Designing a minibinder for an RNA 2',3'-cyclic phosphodiesterase

The surface covered by this binder is a patch of strands and loops, with aromatic, polar and charged side chains, on the RNA 2',3'-cyclic phosphodiesterase of an unclassified Candidatus Peregrinibacteria. The binder, 68 residues long, meets it with two helices. All structures and binding outcomes here are computed, and none is measured.

Target sequence: MNESLDFPLHSAFLALPLEGEAKKKFLQLRMKLEEEQHCLSLQQPDTPHLTIQYWAQVTQGEYDAILEQTRVLVENIQPFMLQTKQFNTFSSHDKENVLFFDVKKSQELDHIIEESPWEQMYKPFHPHVTLARIKDAERFTEKKAEIFERLRDCQFDIPVDRFRFYALVDGIHQTPLNTFALPMGED

Starting binder: SRLTRQEAEDAMQDRLLDYLEFMSPMSWPEKEAGPSASESDRAIAERQKAAHLASFLEQLQEILARVQ

Here is the predicted structure of the unmutated complex.
């Protein structure tokens, strides 16, 4: 199990993983960007996700609390569907630094954020799935139109039936530590 | 475990890219919230910026300590 974790955990986050067919679609998009690695750092292929909450650092006590809080949060959430939206970028200081796709407006996501017990640092919440971090904004800008053309018409559904908690463990980013299945809703 | 210098450089670049993603202006309340709503939001954002920077620097120190 994970009882040998070295605390504090860094770069911890709770997210909705893309699995199954949605993960396959994500990987197809990722594959279209492989030749652009001179200006992109591609999202790790094993762990595509939509982040709900991020913590820069968590102690063991905070970790234990987050797990219990997550268990309480998810027990009232039934599985739902998200639909992808347009590709876009975030910028920092007028330099594009993240290539992502959005999801369409979702009452279920709004409710999740509303019921979350953690201090919200991003307001408003902007749900998205990162495809790549942009390590060379100038070179990316030169190729942006071609990249977006390559990515267009790649919309798909994302079934959501679990939350997963991840952290940086033993130098490995986005290490999955806990999974919380959403109840099926018959009760 | 121990890292080669190249492995350490790659790890530090990855941490920098993650840090810069977190610091994206698109993510900060000042772009998204009005003045009266943003005083509390600004205080939260500043604490989180400080925490994230501290975590980033600690992670870099841990990487450097593992260099062969």
């Amino acid at each position: 199990m994970n009882e040998s974790l070295d605390f504090p955990l860094h770069s911890a986050f709770l997210a909705l993983p893309l699995e199954g067919e949605a993960k396959k679609k994500f990987l197809q998009l990722r594959m279209k960007l492989e030749e652009e690695q001179h200006c992109l750092s591609l999202q790790q292929p094993d762990t595509p996700h939509l982040t709900i909450q991020y913590w820069a650092q968590v102690t063991q006590g905070e970790y234990d609390a987050i797990l219990e809080q997550t268990r309480v949060l998810v027990e009232n959430i039934q599985p739902f569907m998200l639909q992808t939206k347009q590709f876009n970028t975030f910028s920092s200081h007028d330099k594009e630094n993240v290539l992502f796709f959005d999801v369409k407006k979702s009452q279920e996501l709004d409710h999740i954020i509303e019921e979350s017990p953690w201090e919200q640092m991003y307001k408003p919440f902007h749900p998205h799935v990162t495809l790549a971090r942009i390590k060379d904004a100038e070179r990316f800008t030169e190729k942006k139109a071609e990249i977006f053309e390559r990515l267009r018409d790649c919309q798909f559904d994302i079934p959501v039936d679990r939350f997963r908690f991840y952290a940086l463990v033993d130098g490995i980013h986005q290490t999955p530590l806990n999974t919380f299945a959403l109840p099926m809703g018959e009760d | 475990s121990r890292l080669t210098r190249q492995e350490a450089e790659d790890a530090m670049q990855d941490r920098l890219l993650d840090y810069l993603e977190f610091m994206s202006p698109m993510s900060w309340p000042e772009k998204e919230a009005g003045p009266s709503a943003s005083e509390s939001d600004r205080a939260i954002a500043e604490r989180q910026k400080a925490a994230h920077l501290a975590s980033f620097l600690e992670q870099l120190q841990e990487i450097l300590a593992r260099v062969q």

Each variant makes one substitution in the binder and is compared with the reference, the best design so far.

1. Against the target, the D18E form is predicted to perform on a par with the starting design, which remains the reference. In helix 1, D18 forms a salt bridge with target R133. Glutamate keeps the charge but is one carbon longer, and it hydrogen bonds to target S11 and Y54 instead. Polar contacts are also gained and lost elsewhere, and the exchanges may roughly cancel.

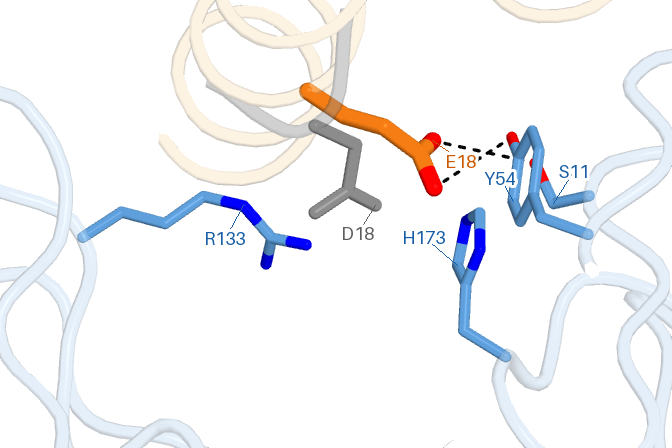
D18E beside target S11, Y54, R133 and H173, with the old side chain in gray, the new one in orange and target residues in blue. Each close-up shows one of several predicted models, with close polar atoms joined by dashes; the text goes by what most predictions agree on, which may be fewer bonds.

2. Checked in silico, P29A looks like a large upgrade and becomes the reference. The helix 1 proline only grazes target M121 and K123, whereas alanine rests against target Y122. Binder P25 also reaches target H128, although binder F22 loses touch with target Y122. Proline lacks a backbone NH and tends to disrupt helices, so alanine may help both by relaxing the backbone and by fitting a methyl group against the tyrosine.

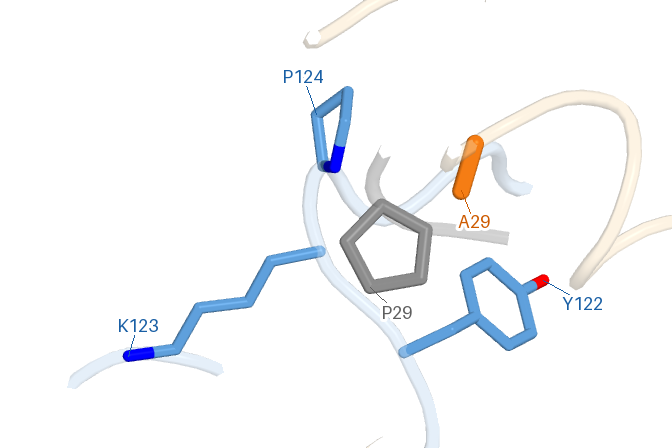
P29A near target Y122, K123 and P124, with the old binder laid onto the new pose.

3. The D18E variant, now set against a reference carrying A29, is a weaker predicted binder and is dropped. In this background D18 hydrogen bonds to target S11 and lies against target H173. E18 bonds to target S11 and Y54 but leaves H173, while binder R15 loses its packing on target L168. The same substitution was neutral before, so its effect appears to depend on how the rest of the binder sits.

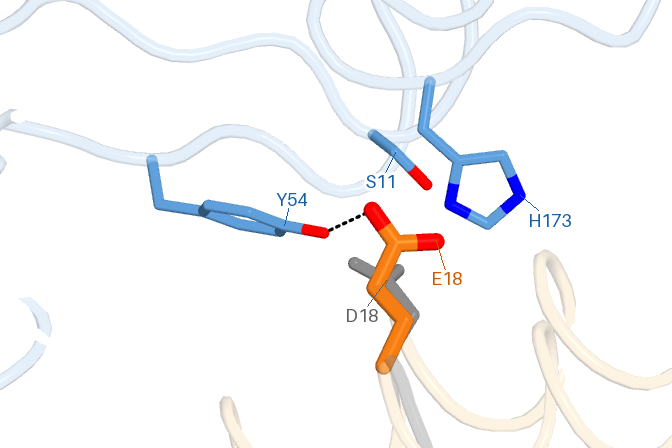
D18E in the A29 background, with target S11, Y54 and H173.

4. The I44R form is expected to perform about as well as the reference and is not kept. I44, in helix 2, lies against target E119. Arginine preserves that contact and adds hydrogen bonds to the backbone of target Q120 and M121. Such bonds at a surface may do little more than replace bonds to water.

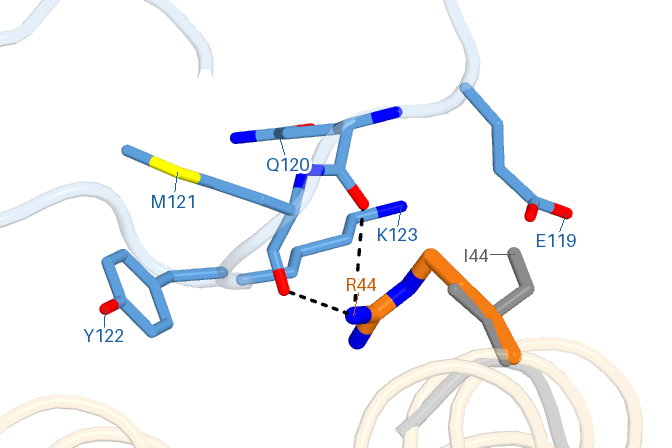
I44R beside the target stretch from E119 to K123.

5. In silico, R47K looks like a wash, so arginine stays. R47, in helix 2, makes a salt bridge with target E119, which the shorter lysine hardly reaches. Meanwhile binder D18 and H52 pick up contacts with target Y54. Either these compensate, or the salt bridge contributes little.

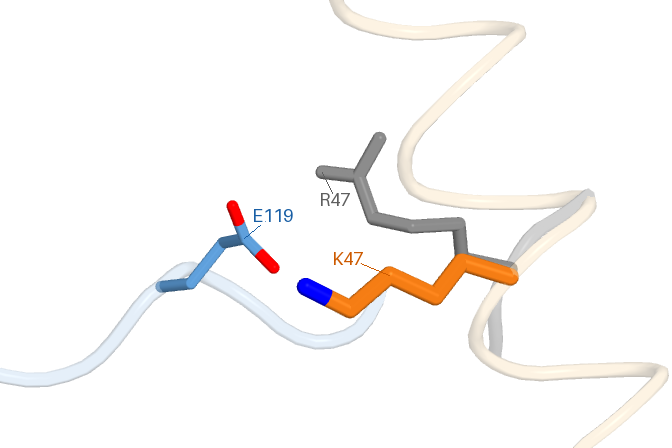
R47K and target E119.

6. The Q59E variant is predicted to bind more weakly than the reference and is discarded. Glutamate turns this helix 2 residue's packing on target H10 into a hydrogen bond. However, binder S55 loses both its packing and its backbone hydrogen bond at target A56, and binder R15 leaves target L168. The added charge may unsettle its neighbors by more than the new bond repays.

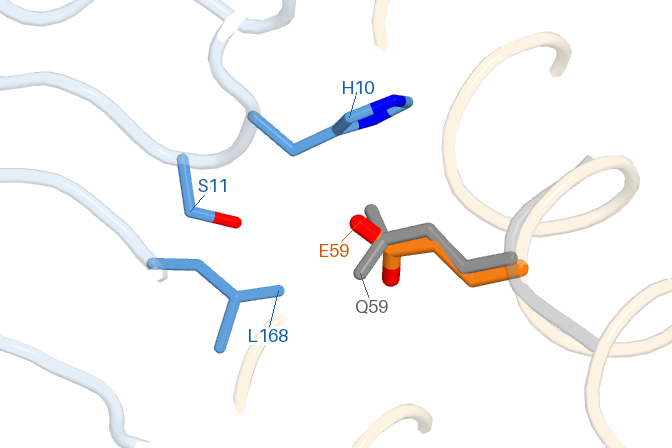
Q59E with target H10, S11 and L168.

7. The A29F form performs far worse than the reference in the model, so alanine is retained. Phenylalanine gives up target Y122 and lies against target K123 instead. Packing is also lost along helix 1, between binder L20, E21 and P25 and target N97, T130 and H128, respectively. The ring is probably too large for the space alanine occupies and shifts the helix.

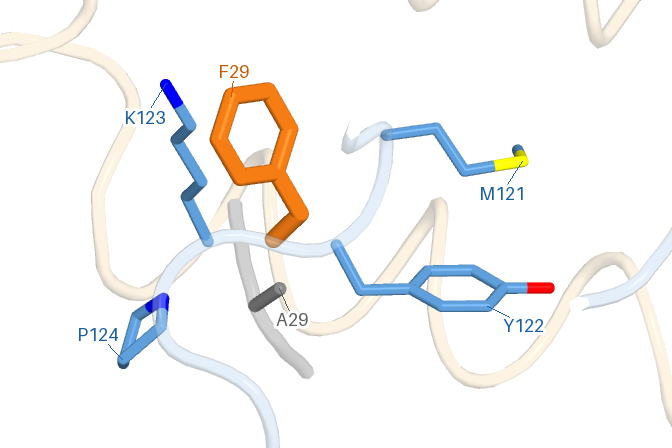
A29F with target M121, Y122, K123 and P124.

8. S55N computes as an even trade, and serine stays. In helix 2, S55 hydrogen bonds to target H10 and the backbone of target A56. Asparagine keeps the H10 bond and still touches A56, but exchanges the backbone bond for one to target S11. Either small polar side chain seems able to find partners here.

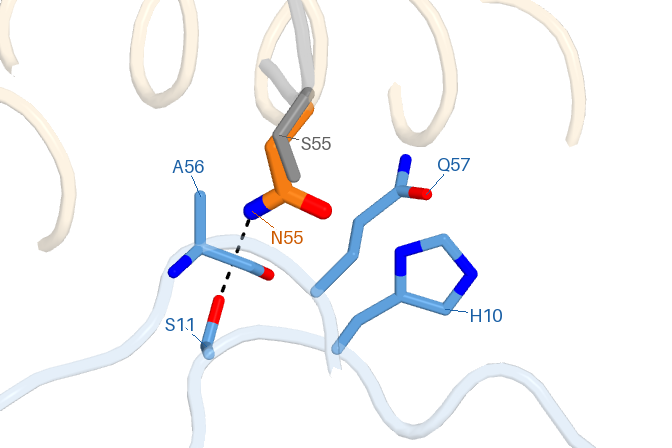
S55N among target H10, S11, A56 and Q57.

9. Set against the reference, the Q48I variant is an equivalent predicted binder and is not adopted. Glutamine and isoleucine both rest on target M121 from helix 2, and binder M26 now touches that methionine too. A hydrophobic side chain is a natural partner for methionine, but glutamine's methylene groups may already supply enough contact.

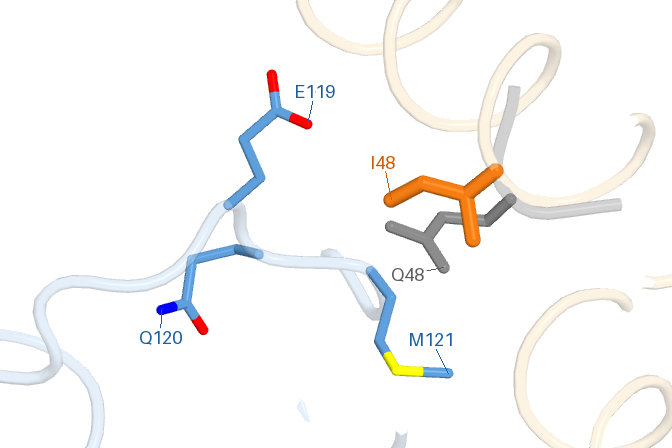
Q48I near target E119, Q120 and M121.

10. The L17H form is predicted to perform worse than the reference, and leucine stays. L17, in helix 1, lies against target R133 and K135, while histidine touches only K135. Arginine and lysine have long hydrocarbon stems beneath their charged tips, and leucine likely covers these better than a polar ring does.

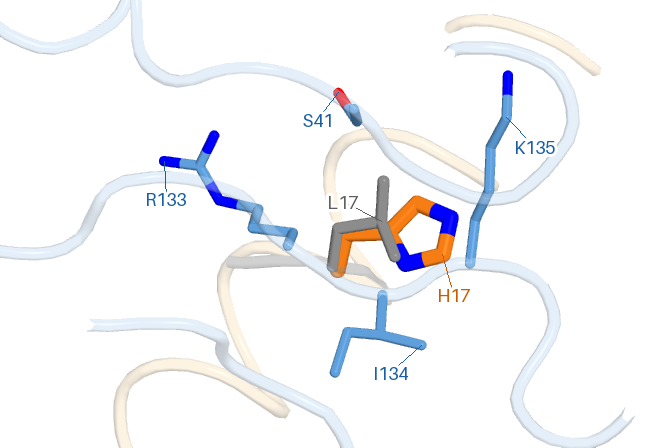
L17H with target S41, R133, I134 and K135.

11. Modelling Q48W shows no clear gain or loss, so the reference is unchanged. Like glutamine, tryptophan contacts target M121, and it also reaches target W55 and hydrogen bonds to target E119. The contacts do not explain why this brings no benefit, but the position evidently tolerates very different side chains.

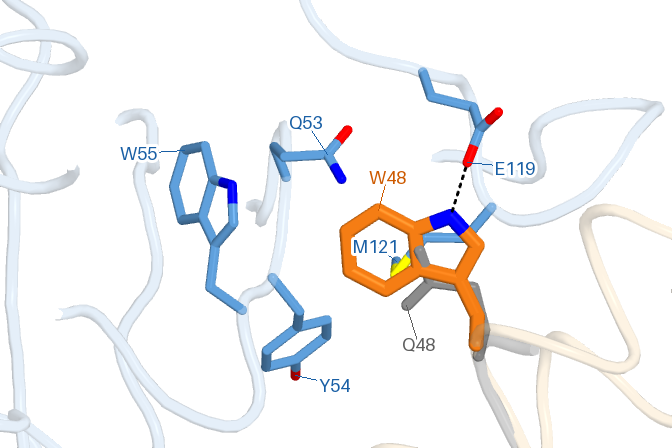
Q48W with target Q53, Y54, W55, E119 and M121.

12. The L20I variant is expected to bind as well as the reference and is not carried forward. In helix 1, both isomers lie against target N97, and farther away binder E58 gains contact with target H10. Moving the branch point of the side chain seems to matter little beside this polar residue.

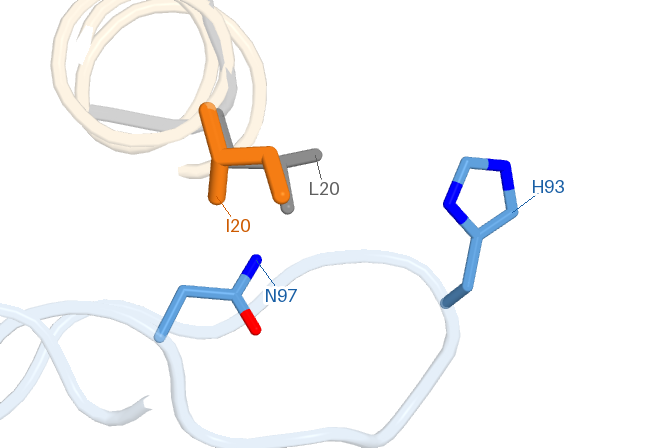
L20I near target H93 and N97.

13. Against the target, the P25V form is predicted to outperform the reference, and it takes over that role. P25, in helix 1, contacts target F90, Y122 and H128. Valine keeps F90 and Y122 but lets go of H128. Binder S27 gains contact with target S92, while binder E21 and F22 lose packing on target T130 and Y54. Since the interface does not simply grow, the benefit may come from restoring a backbone NH while keeping a compact hydrophobic group against the aromatic rings.

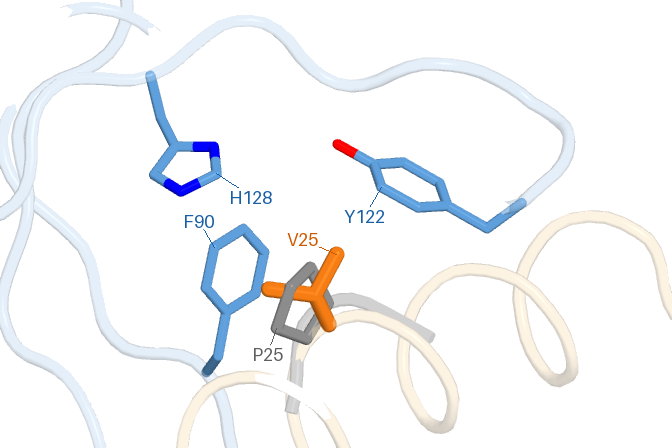
P25V with target F90, Y122 and H128.

14. Tested in silico, K31E looks neutral and is left out. Neither lysine nor glutamate at this helix 1 position makes a lasting contact with the target, which probably explains why even a charge reversal passes unnoticed.

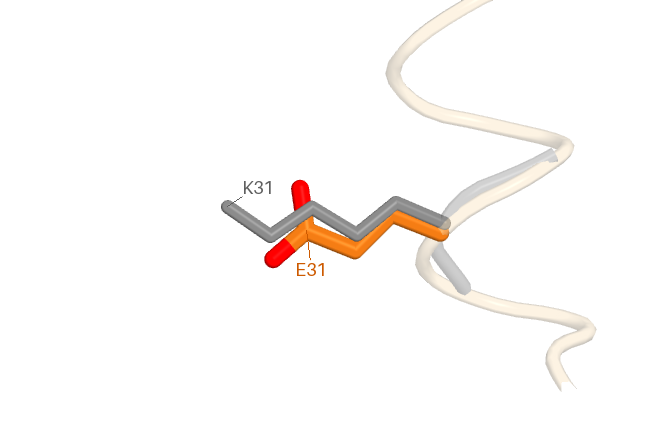
K31E, with no target residue close enough to be drawn.

15. The S27D variant matches the reference in predicted binding, so serine remains. S27, in helix 1, touches target S92. Aspartate adds a hydrogen bond to it, and binder Q59 gains one to target S11. The cost of pulling water away from a carboxylate may offset these gains.

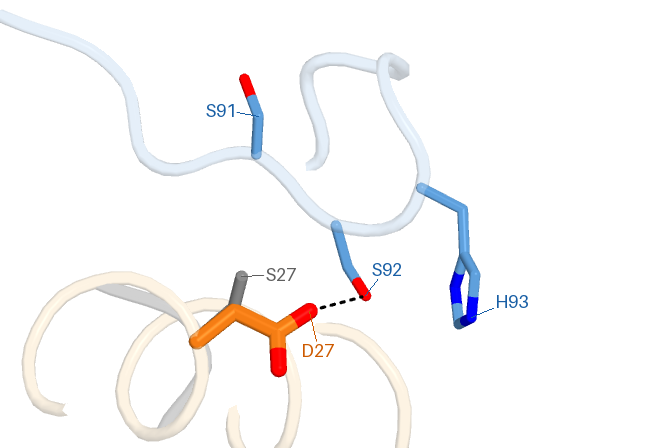
S27D beside target S91, S92 and H93.

16. The R15K form falls below the reference in the model and is set aside. R15, in helix 1, lies against target L168 and H173. Lysine keeps H173 and hydrogen bonds to it, but loses L168. Both side chains are positive, so arginine's advantage probably lies in its reach and its broad, flat guanidinium group.

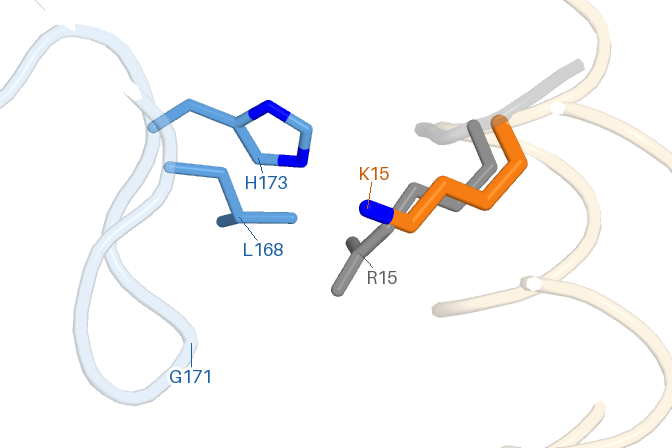
R15K with target L168, G171 and H173.

17. A29K computes as a downgrade, and alanine stays. Lysine keeps the contact with target Y122, adds target M121 and hydrogen bonds to the backbone of target P124. Other binder residues gain contacts too, but binder V25 loses target Y122 and binder D41 loses packing on target K123. As with phenylalanine, a larger side chain here appears to displace useful packing nearby.

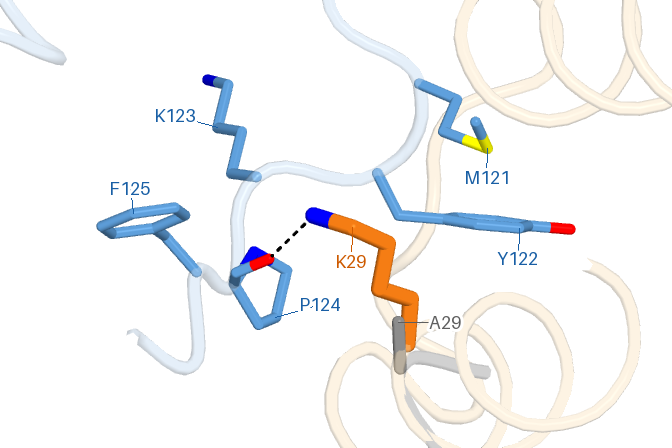
A29K along the target stretch from M121 to F125.

18. The L20Q variant, compared with the reference, is an equivalent predicted binder and is not kept. Glutamine lies against target N97 just as leucine does. Together with the isoleucine result, this suggests that the contact does not require a hydrophobic side chain.

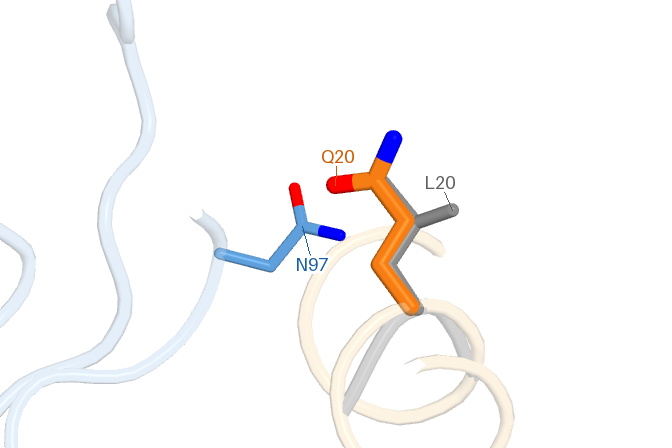
L20Q and target N97.

The best design overall is variant 13, which carries P29A and P25V. Its predicted binding is far better than that of the start, and its interface is modelled with confidence.

Final binder: SRLTRQEAEDAMQDRLLDYLEFMSVMSWAEKEAGPSASESDRAIAERQKAAHLASFLEQLQEILARVQ

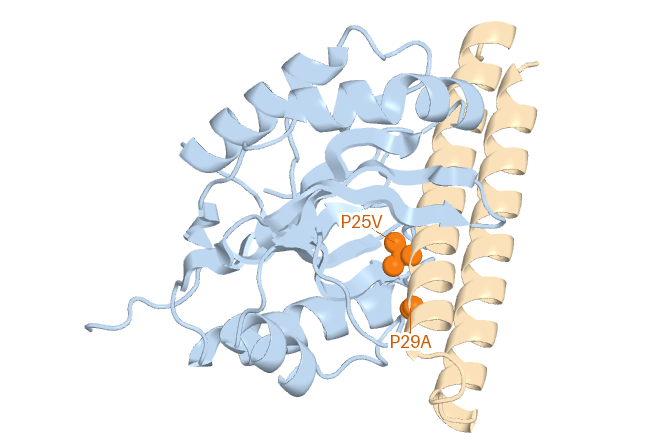
The final complex, with the target in pale blue, the binder in pale orange and the side chains that differ from the start as orange spheres.

For this target, the predictions favor compact, nonpolar residues other than proline where helix 1 meets the aromatic side chains: alanine at binder position 29 against target Y122, and valine at 25 against target F90 and Y122. They also favor arginine at 15 to span target L168 and H173, and leucine at 17 to cover target R133 and K135. With A29 in place, aspartate is preferred at 18, by target S11 and H173, and neutral glutamine at 59, by target H10. Binder E21, bonded to target T130 and R133, and binder W28, against target F90, P124 and H126, also sit in the final interface, but neither is varied here.

Binder positions 20, 27, 31, 44, 47, 48 and 55 accept the substitutions tried without a clear predicted change. The models argue against bulk at 29, lysine at 15, histidine at 17 and glutamate at 18 or 59, and they give no reason to add a hydrogen bond at the expense of existing packing.